Target, a sucrase/ferredoxin-like protein: MRQFCTDHAIACGEPLTGTAALAERHLFVRWPKGQWRRPRFESVGLSEELRSQMKAASGNGRYVGLVDGEHLELLSFPDASSIVPRDQEHAAALIEQWRDGTGLDGTPLRRTVLCCTDAKTDACCARYGFPVFKALAAAAPDFGIDVLQCTHIGGCHFAPSVIVMPDRQRYGRLTPANVPEFLATLARKELYLPSYKGNPALDEIEQSAEAAVRHWAQGRVDLAEIKVAQVTMHSDVKATVEVELNAERLIVRADRQSFPVYGNCRDMDAEPKDKLRWVATIA

Starting design, a 63-residue minibinder: MTLEEFALKVLKDDEELVDEFLEFMKTHYPDFDEEIDDEYEGFALIIEFLVYKDYPGDYSDFF

The site combined a nonpolar surface, formed by target residues F4, A119, A123, A126, F130 and P131, with several basic side chains, including R2, K33, K120, R127 and R266. The starting binder met it mainly through helix 3. Binder residues F43, A44, I47 and V51 lay against the nonpolar surface, while binder D38, E41 and E48 formed salt bridges with target R266, K120 and K33, respectively. Loops on either side of the helix added contacts through binder Y29, D31, F32, Y59 and F63.

All structures and effects described here were computed from models of the interface, and none was measured. Each variant was compared with the parent sequence, the best design at that point.

## Variant 1: Y59I

Y59I was expected to leave binding about as it was. In the binder's C-terminal loop, Y59 had rested against target R127, whereas isoleucine found no steady partner. Binder F63 also lost its contact with target F4. These losses appeared to cost little, suggesting that the tyrosine ring was dispensable. The mutation was not carried forward.

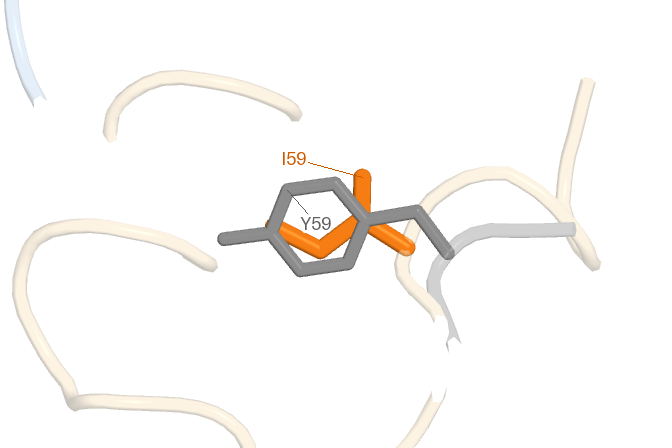
Y59I, with the old binder laid onto the new pose, the old side chain in gray and the new in orange; target residues, blue in close-ups, were too distant to be drawn here. Throughout, dashed lines are the polar contacts of just the one model drawn; the text counts only contacts that most of the models share.

## Variant 2: Y40H

As a result of Y40H, predicted affinity toward the target increased. On helix 3, Y40 had packed against target R2 and R266 and formed a hydrogen bond with target D269. Histidine kept only the R266 contact, and the salt bridge between binder E41 and target K120 was also lost. A smaller polar ring may have been easier to accommodate among these charged side chains, but the contacts did not explain the gain. This variant became the parent sequence.

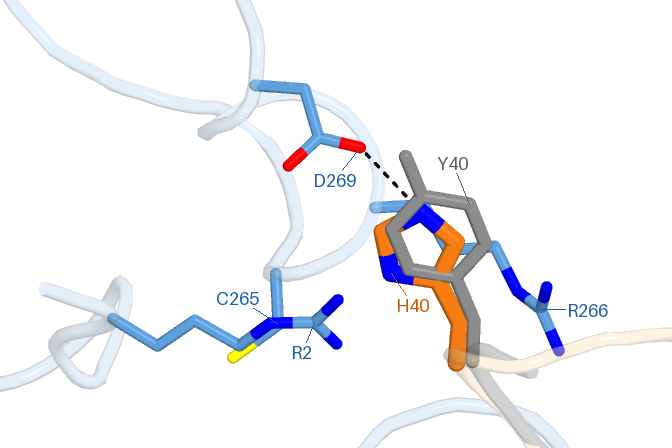
Y40H, shown with target R2, C265, R266 and D269.

## Variant 3: V51W

When V51W was tried, modelled binding dropped. Valine at this helix 3 position had sat against target F130 and P131. The tryptophan variant could not be placed reliably on the target, so its contacts were unknown. The indole was probably too bulky for a spot where the helix already lay close to the target. V51 was retained.

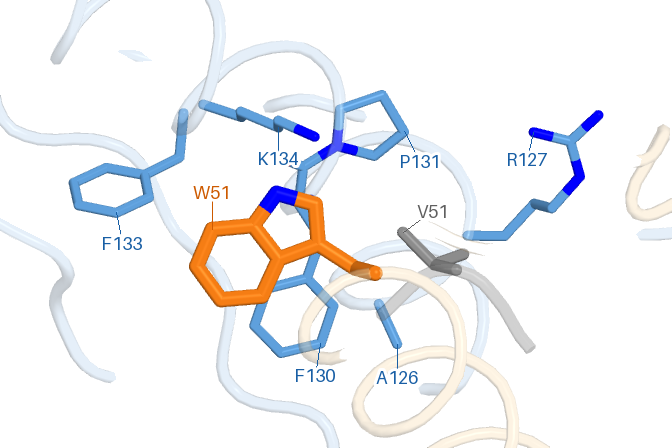
V51W, shown with target A126, R127, F130, P131, F133 and K134.

## Variant 4: F32W+E48D

F32W+E48D seemed to hurt predicted binding severely. Binder F32, in the loop before helix 3, had leaned on target K120, while E48, on the helix, had paired with target K33 and packed against target A119. No dependable bound arrangement emerged for the variant. Aspartate keeps the charge of glutamate but is one methylene shorter and may have fallen short of the lysine, while tryptophan may have crowded the loop. The two effects could not be separated, and neither mutation was kept.

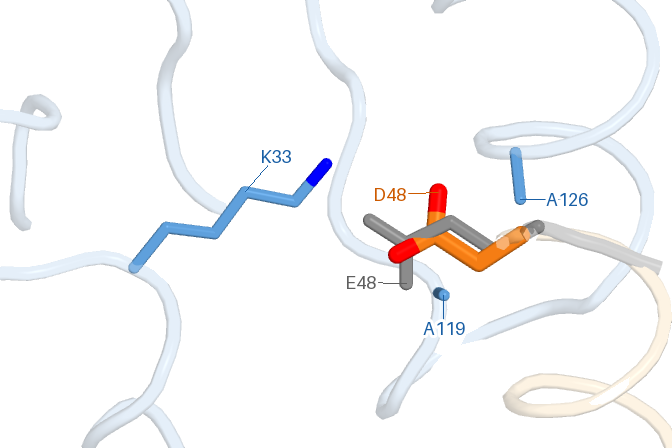
E48D, shown with target K33, A119 and A126.

## Variant 5: S60N

S60N was expected to make little difference to binding. Serine in the binder's C-terminal loop only grazed target M1, and asparagine did the same. Exchanging one neutral polar side chain for another at the edge of the interface created no new interaction, and the parent sequence stayed as it was.

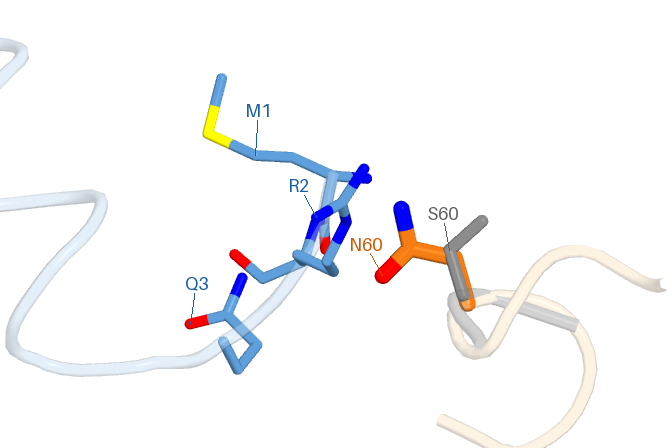
S60N, shown with target M1, R2 and Q3.

## Variant 6: F43M

As a result of F43M, computed affinity fell. The F43 ring on helix 3 had packed against target R2 and A123, and with methionine the binder's placement became uncertain. Both side chains are hydrophobic, so the loss suggested that shape mattered: a rigid, flat ring may cover this surface better than a flexible chain. F43 was retained.

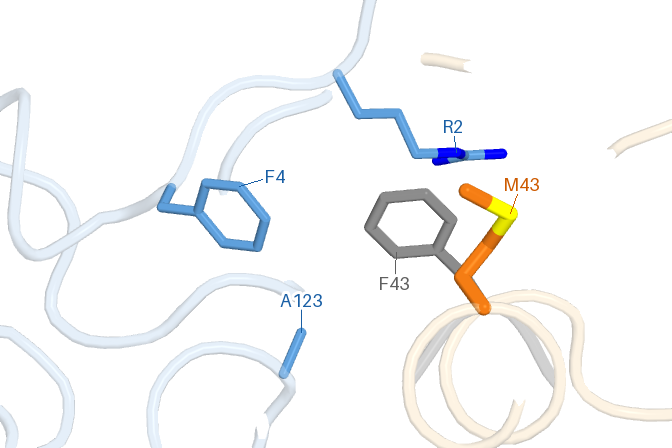
F43M, shown with target R2, F4 and A123.

## Variant 7: H40D+I47M

When H40D+I47M was tried, modelled binding dropped sharply. Both positions lay on helix 3, where H40 had contacted target R266 and I47 had nestled among target F4, A126 and R127. The modelled complex was too uncertain to assign new contacts. Methionine may have fitted less snugly than the branched isoleucine, and aspartate, although complementary to the arginine, may have been repelled by nearby target D269. Neither mutation was tested alone, and both were discarded.

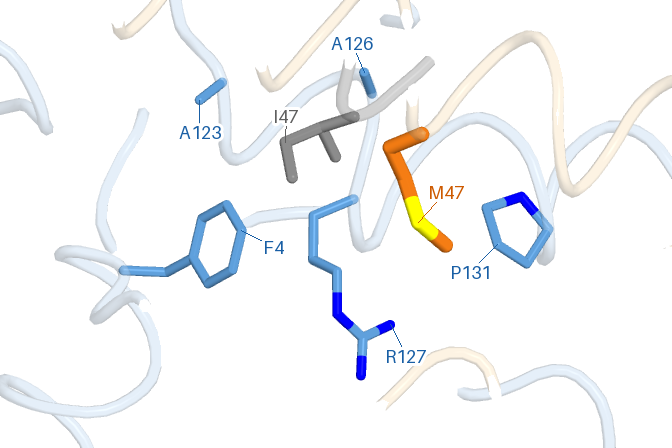
I47M, shown with target F4, A123, A126, R127 and P131.

## Variant 8: A44T

A44T was expected to weaken binding. The methyl group of A44, on helix 3, had faced target A119 and A123, and the threonine variant gave no trustworthy bound structure. Alanines packed against one another leave little spare room, so a larger, branched side chain plausibly prevented the helix from seating. The mutation was not kept.

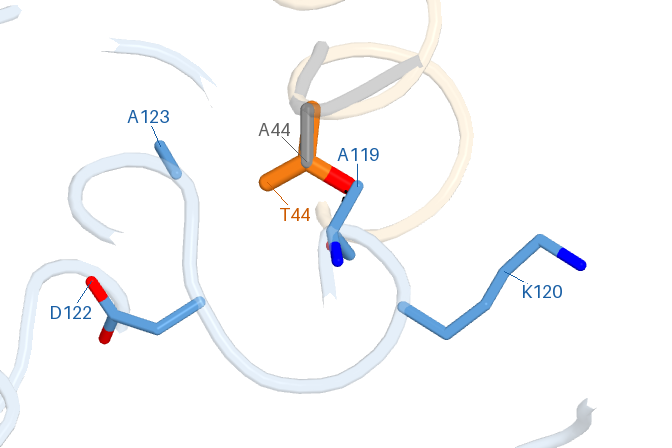
A44T, shown with target A119, K120, D122 and A123.

## Variant 9: A44G

As a result of A44G, the binder gained predicted affinity. Where alanine had packed against target A119 and A123, glycine only brushed these residues and target A126. Binder Y29 and F32 also lost their contacts with target K120.

Glycine usually destabilizes a helix, and the lighter contacts did not themselves account for the gain. Taken with A44T, however, the result suggested that space at this position was tight and that removing the side chain let helix 3 settle more comfortably. A44G joined Y40H in the parent sequence.

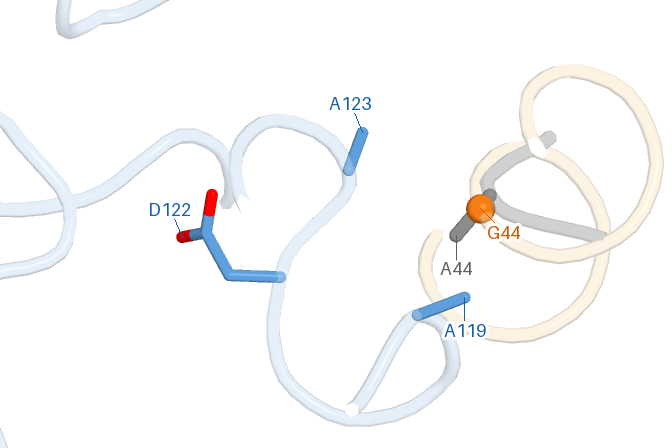
A44G, shown with target A119, D122 and A123.

## Variant 10: D31H+Y59I+F63A

When D31H+Y59I+F63A was tried, modelled binding rose. All three mutations lay in binder loops. D31 had made a backbone hydrogen bond to target R37, whereas histidine packed against target Q35 and V44. I59 preserved the contacts with target F4 and R127 that tyrosine had made in this parent sequence. F63 had covered target R2, Q3 and F4, but alanine only skimmed target M1, R2 and Q3. Elsewhere, binder Y29 and F32 regained their contacts with target K120.

No single mutation could be credited, and the earlier neutral result for Y59I came from a different background. The outcome did suggest that the tail could do without these two aromatic rings. All three mutations were carried forward.

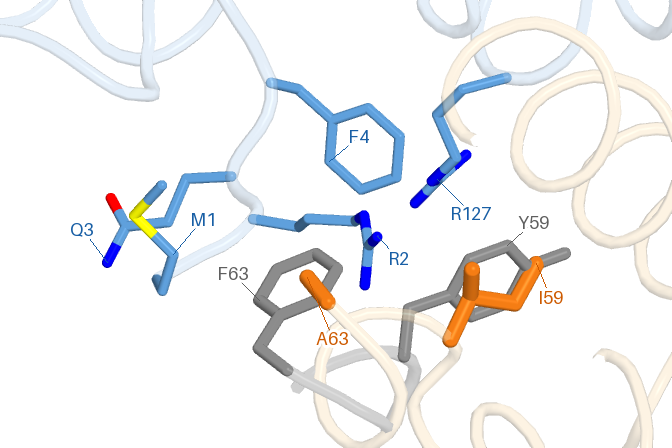
F63A and Y59I, shown with target M1, R2, Q3, F4 and R127.

## Variant 11: H31S

H31S seemed not to matter for predicted binding. Serine at this loop position kept the contact with target V44 and gave up the one with target Q35. The histidine ring and its packing against the glutamine therefore appeared to contribute little. H31 remained in the parent sequence.

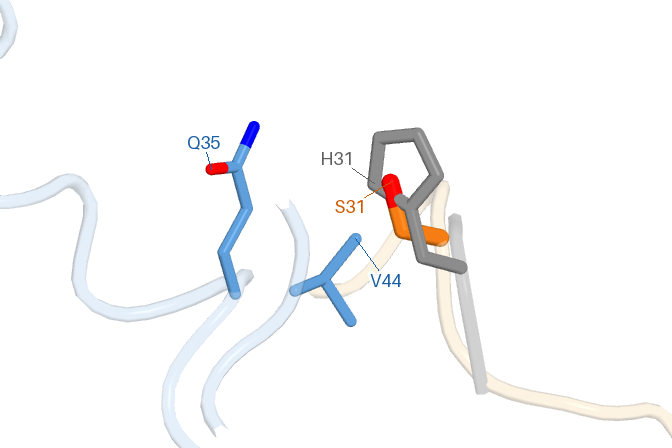
H31S, shown with target Q35 and V44.

## Variant 12: E48S

E48S was expected to weaken binding. Glutamate had extended from helix 3 across target A119 to form a salt bridge with target K33. Serine, short and uncharged, lost that bridge and made only glancing contact with target A119 and A126. The position probably needed both charge and reach, a reading consistent with the earlier variant containing E48D. E48 was retained.

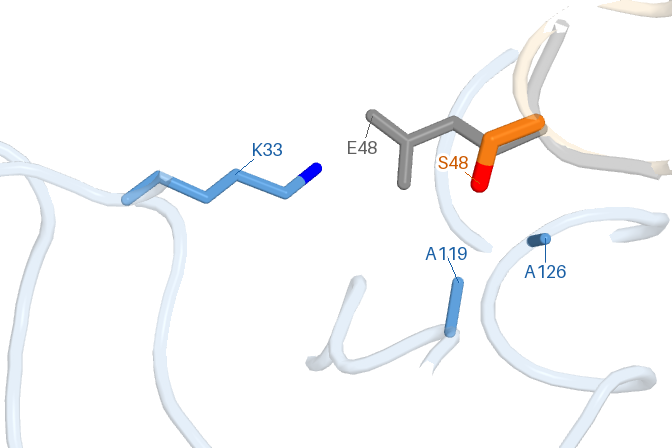
E48S, shown with target K33, A119 and A126.

## Variant 13: Y52L

With Y52L, computed affinity was neither appreciably gained nor lost. Tyrosine at this helix 3 position had made only marginal contact with target F130, whereas leucine packed against it. Although leucine is a reasonable partner for an aromatic ring, the closer contact brought no evident benefit, and the mutation was not adopted.

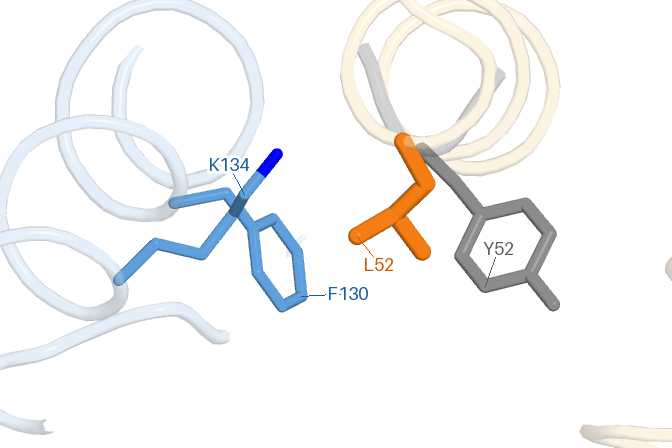
Y52L, shown with target F130 and K134.

## Variant 14: F32Y+S60D

F32Y+S60D seemed to help predicted binding. In the loop before helix 3, Y32 packed against target K120 as phenylalanine had. In the tail, S60 had scarcely reached target F4, whereas aspartate formed a salt bridge with target R127, and binder I59 lost its contact with that arginine.

The new charge pair was a plausible source of the gain, and would fit the lack of effect of uncharged asparagine at position 60. S60D was not tested alone, however, so a contribution from F32Y remained possible. Both mutations were kept.

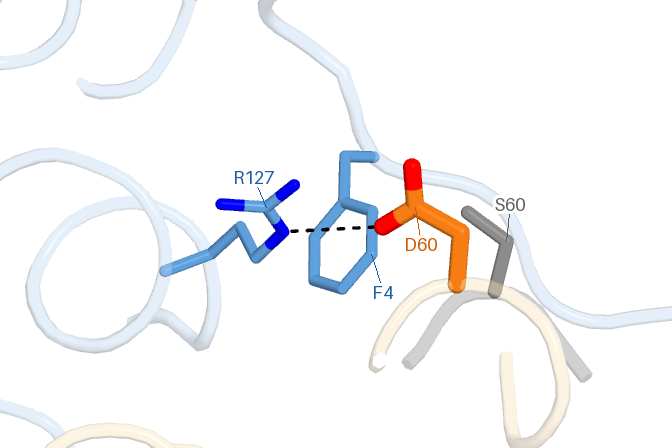
S60D, shown with target F4 and R127.

## Final design

The best design was variant 14, which carried D31H+F32Y+Y40H+A44G+Y59I+S60D+F63A relative to the start. It was predicted to bind far better than the starting design, and its interface was modelled with confidence.

Final sequence: MTLEEFALKVLKDDEELVDEFLEFMKTHYPHYDEEIDDEHEGFGLIIEFLVYKDYPGDIDDFA

In this complex, binder H40 formed a hydrogen bond with target D269, as the original tyrosine had, and binder D38 paired with both target R38 and R266. Target K134 formed a salt bridge with binder D54 and a hydrogen bond with the backbone of binder V51.

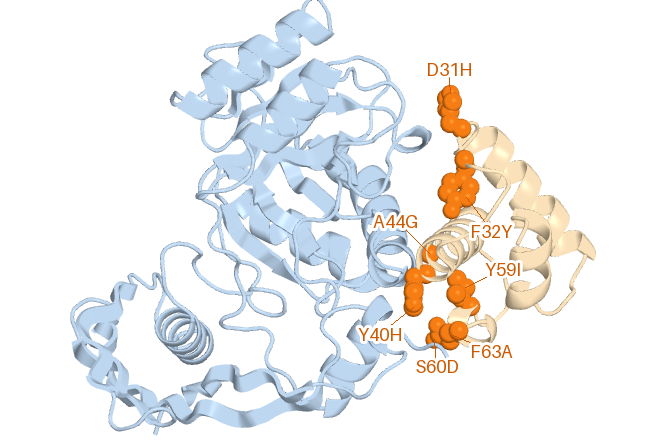
The whole final complex, with the target in pale blue, the binder in pale orange and the side chains that differ from the start as orange spheres.

## What the predictions favored

The predictions favored a helix fitted closely to the target's nonpolar surface. On the binder, this meant an aromatic ring at position 43 against target F4 and A123, glycine at 44 opposite the target's alanines, and a compact hydrophobic residue at 51 against target F130 and P131. Isoleucine at 47 completed this core, although it was never varied alone. Histidine was preferred to tyrosine at binder position 40.

Around the core, the favored design matched the target's basic residues with acidic ones. The clearest case was a full-length glutamate at binder position 48, reaching target K33. Aspartate at binder position 60, facing target R127, was supported as part of a double mutation, while binder D38 and D54 made salt bridges whose value was not tested. Binder Y29, Y32, E41 and L45 packed around target K120, and binder positions 31, 52, 59 and 63 tolerated smaller side chains.

The changes to avoid, according to the predictions, were added bulk at binder positions 44 and 51, a flexible chain in place of the ring at 43, and loss of the long acidic side chain at 48. The combinations F32W+E48D and H40D+I47M were the most strongly disfavored.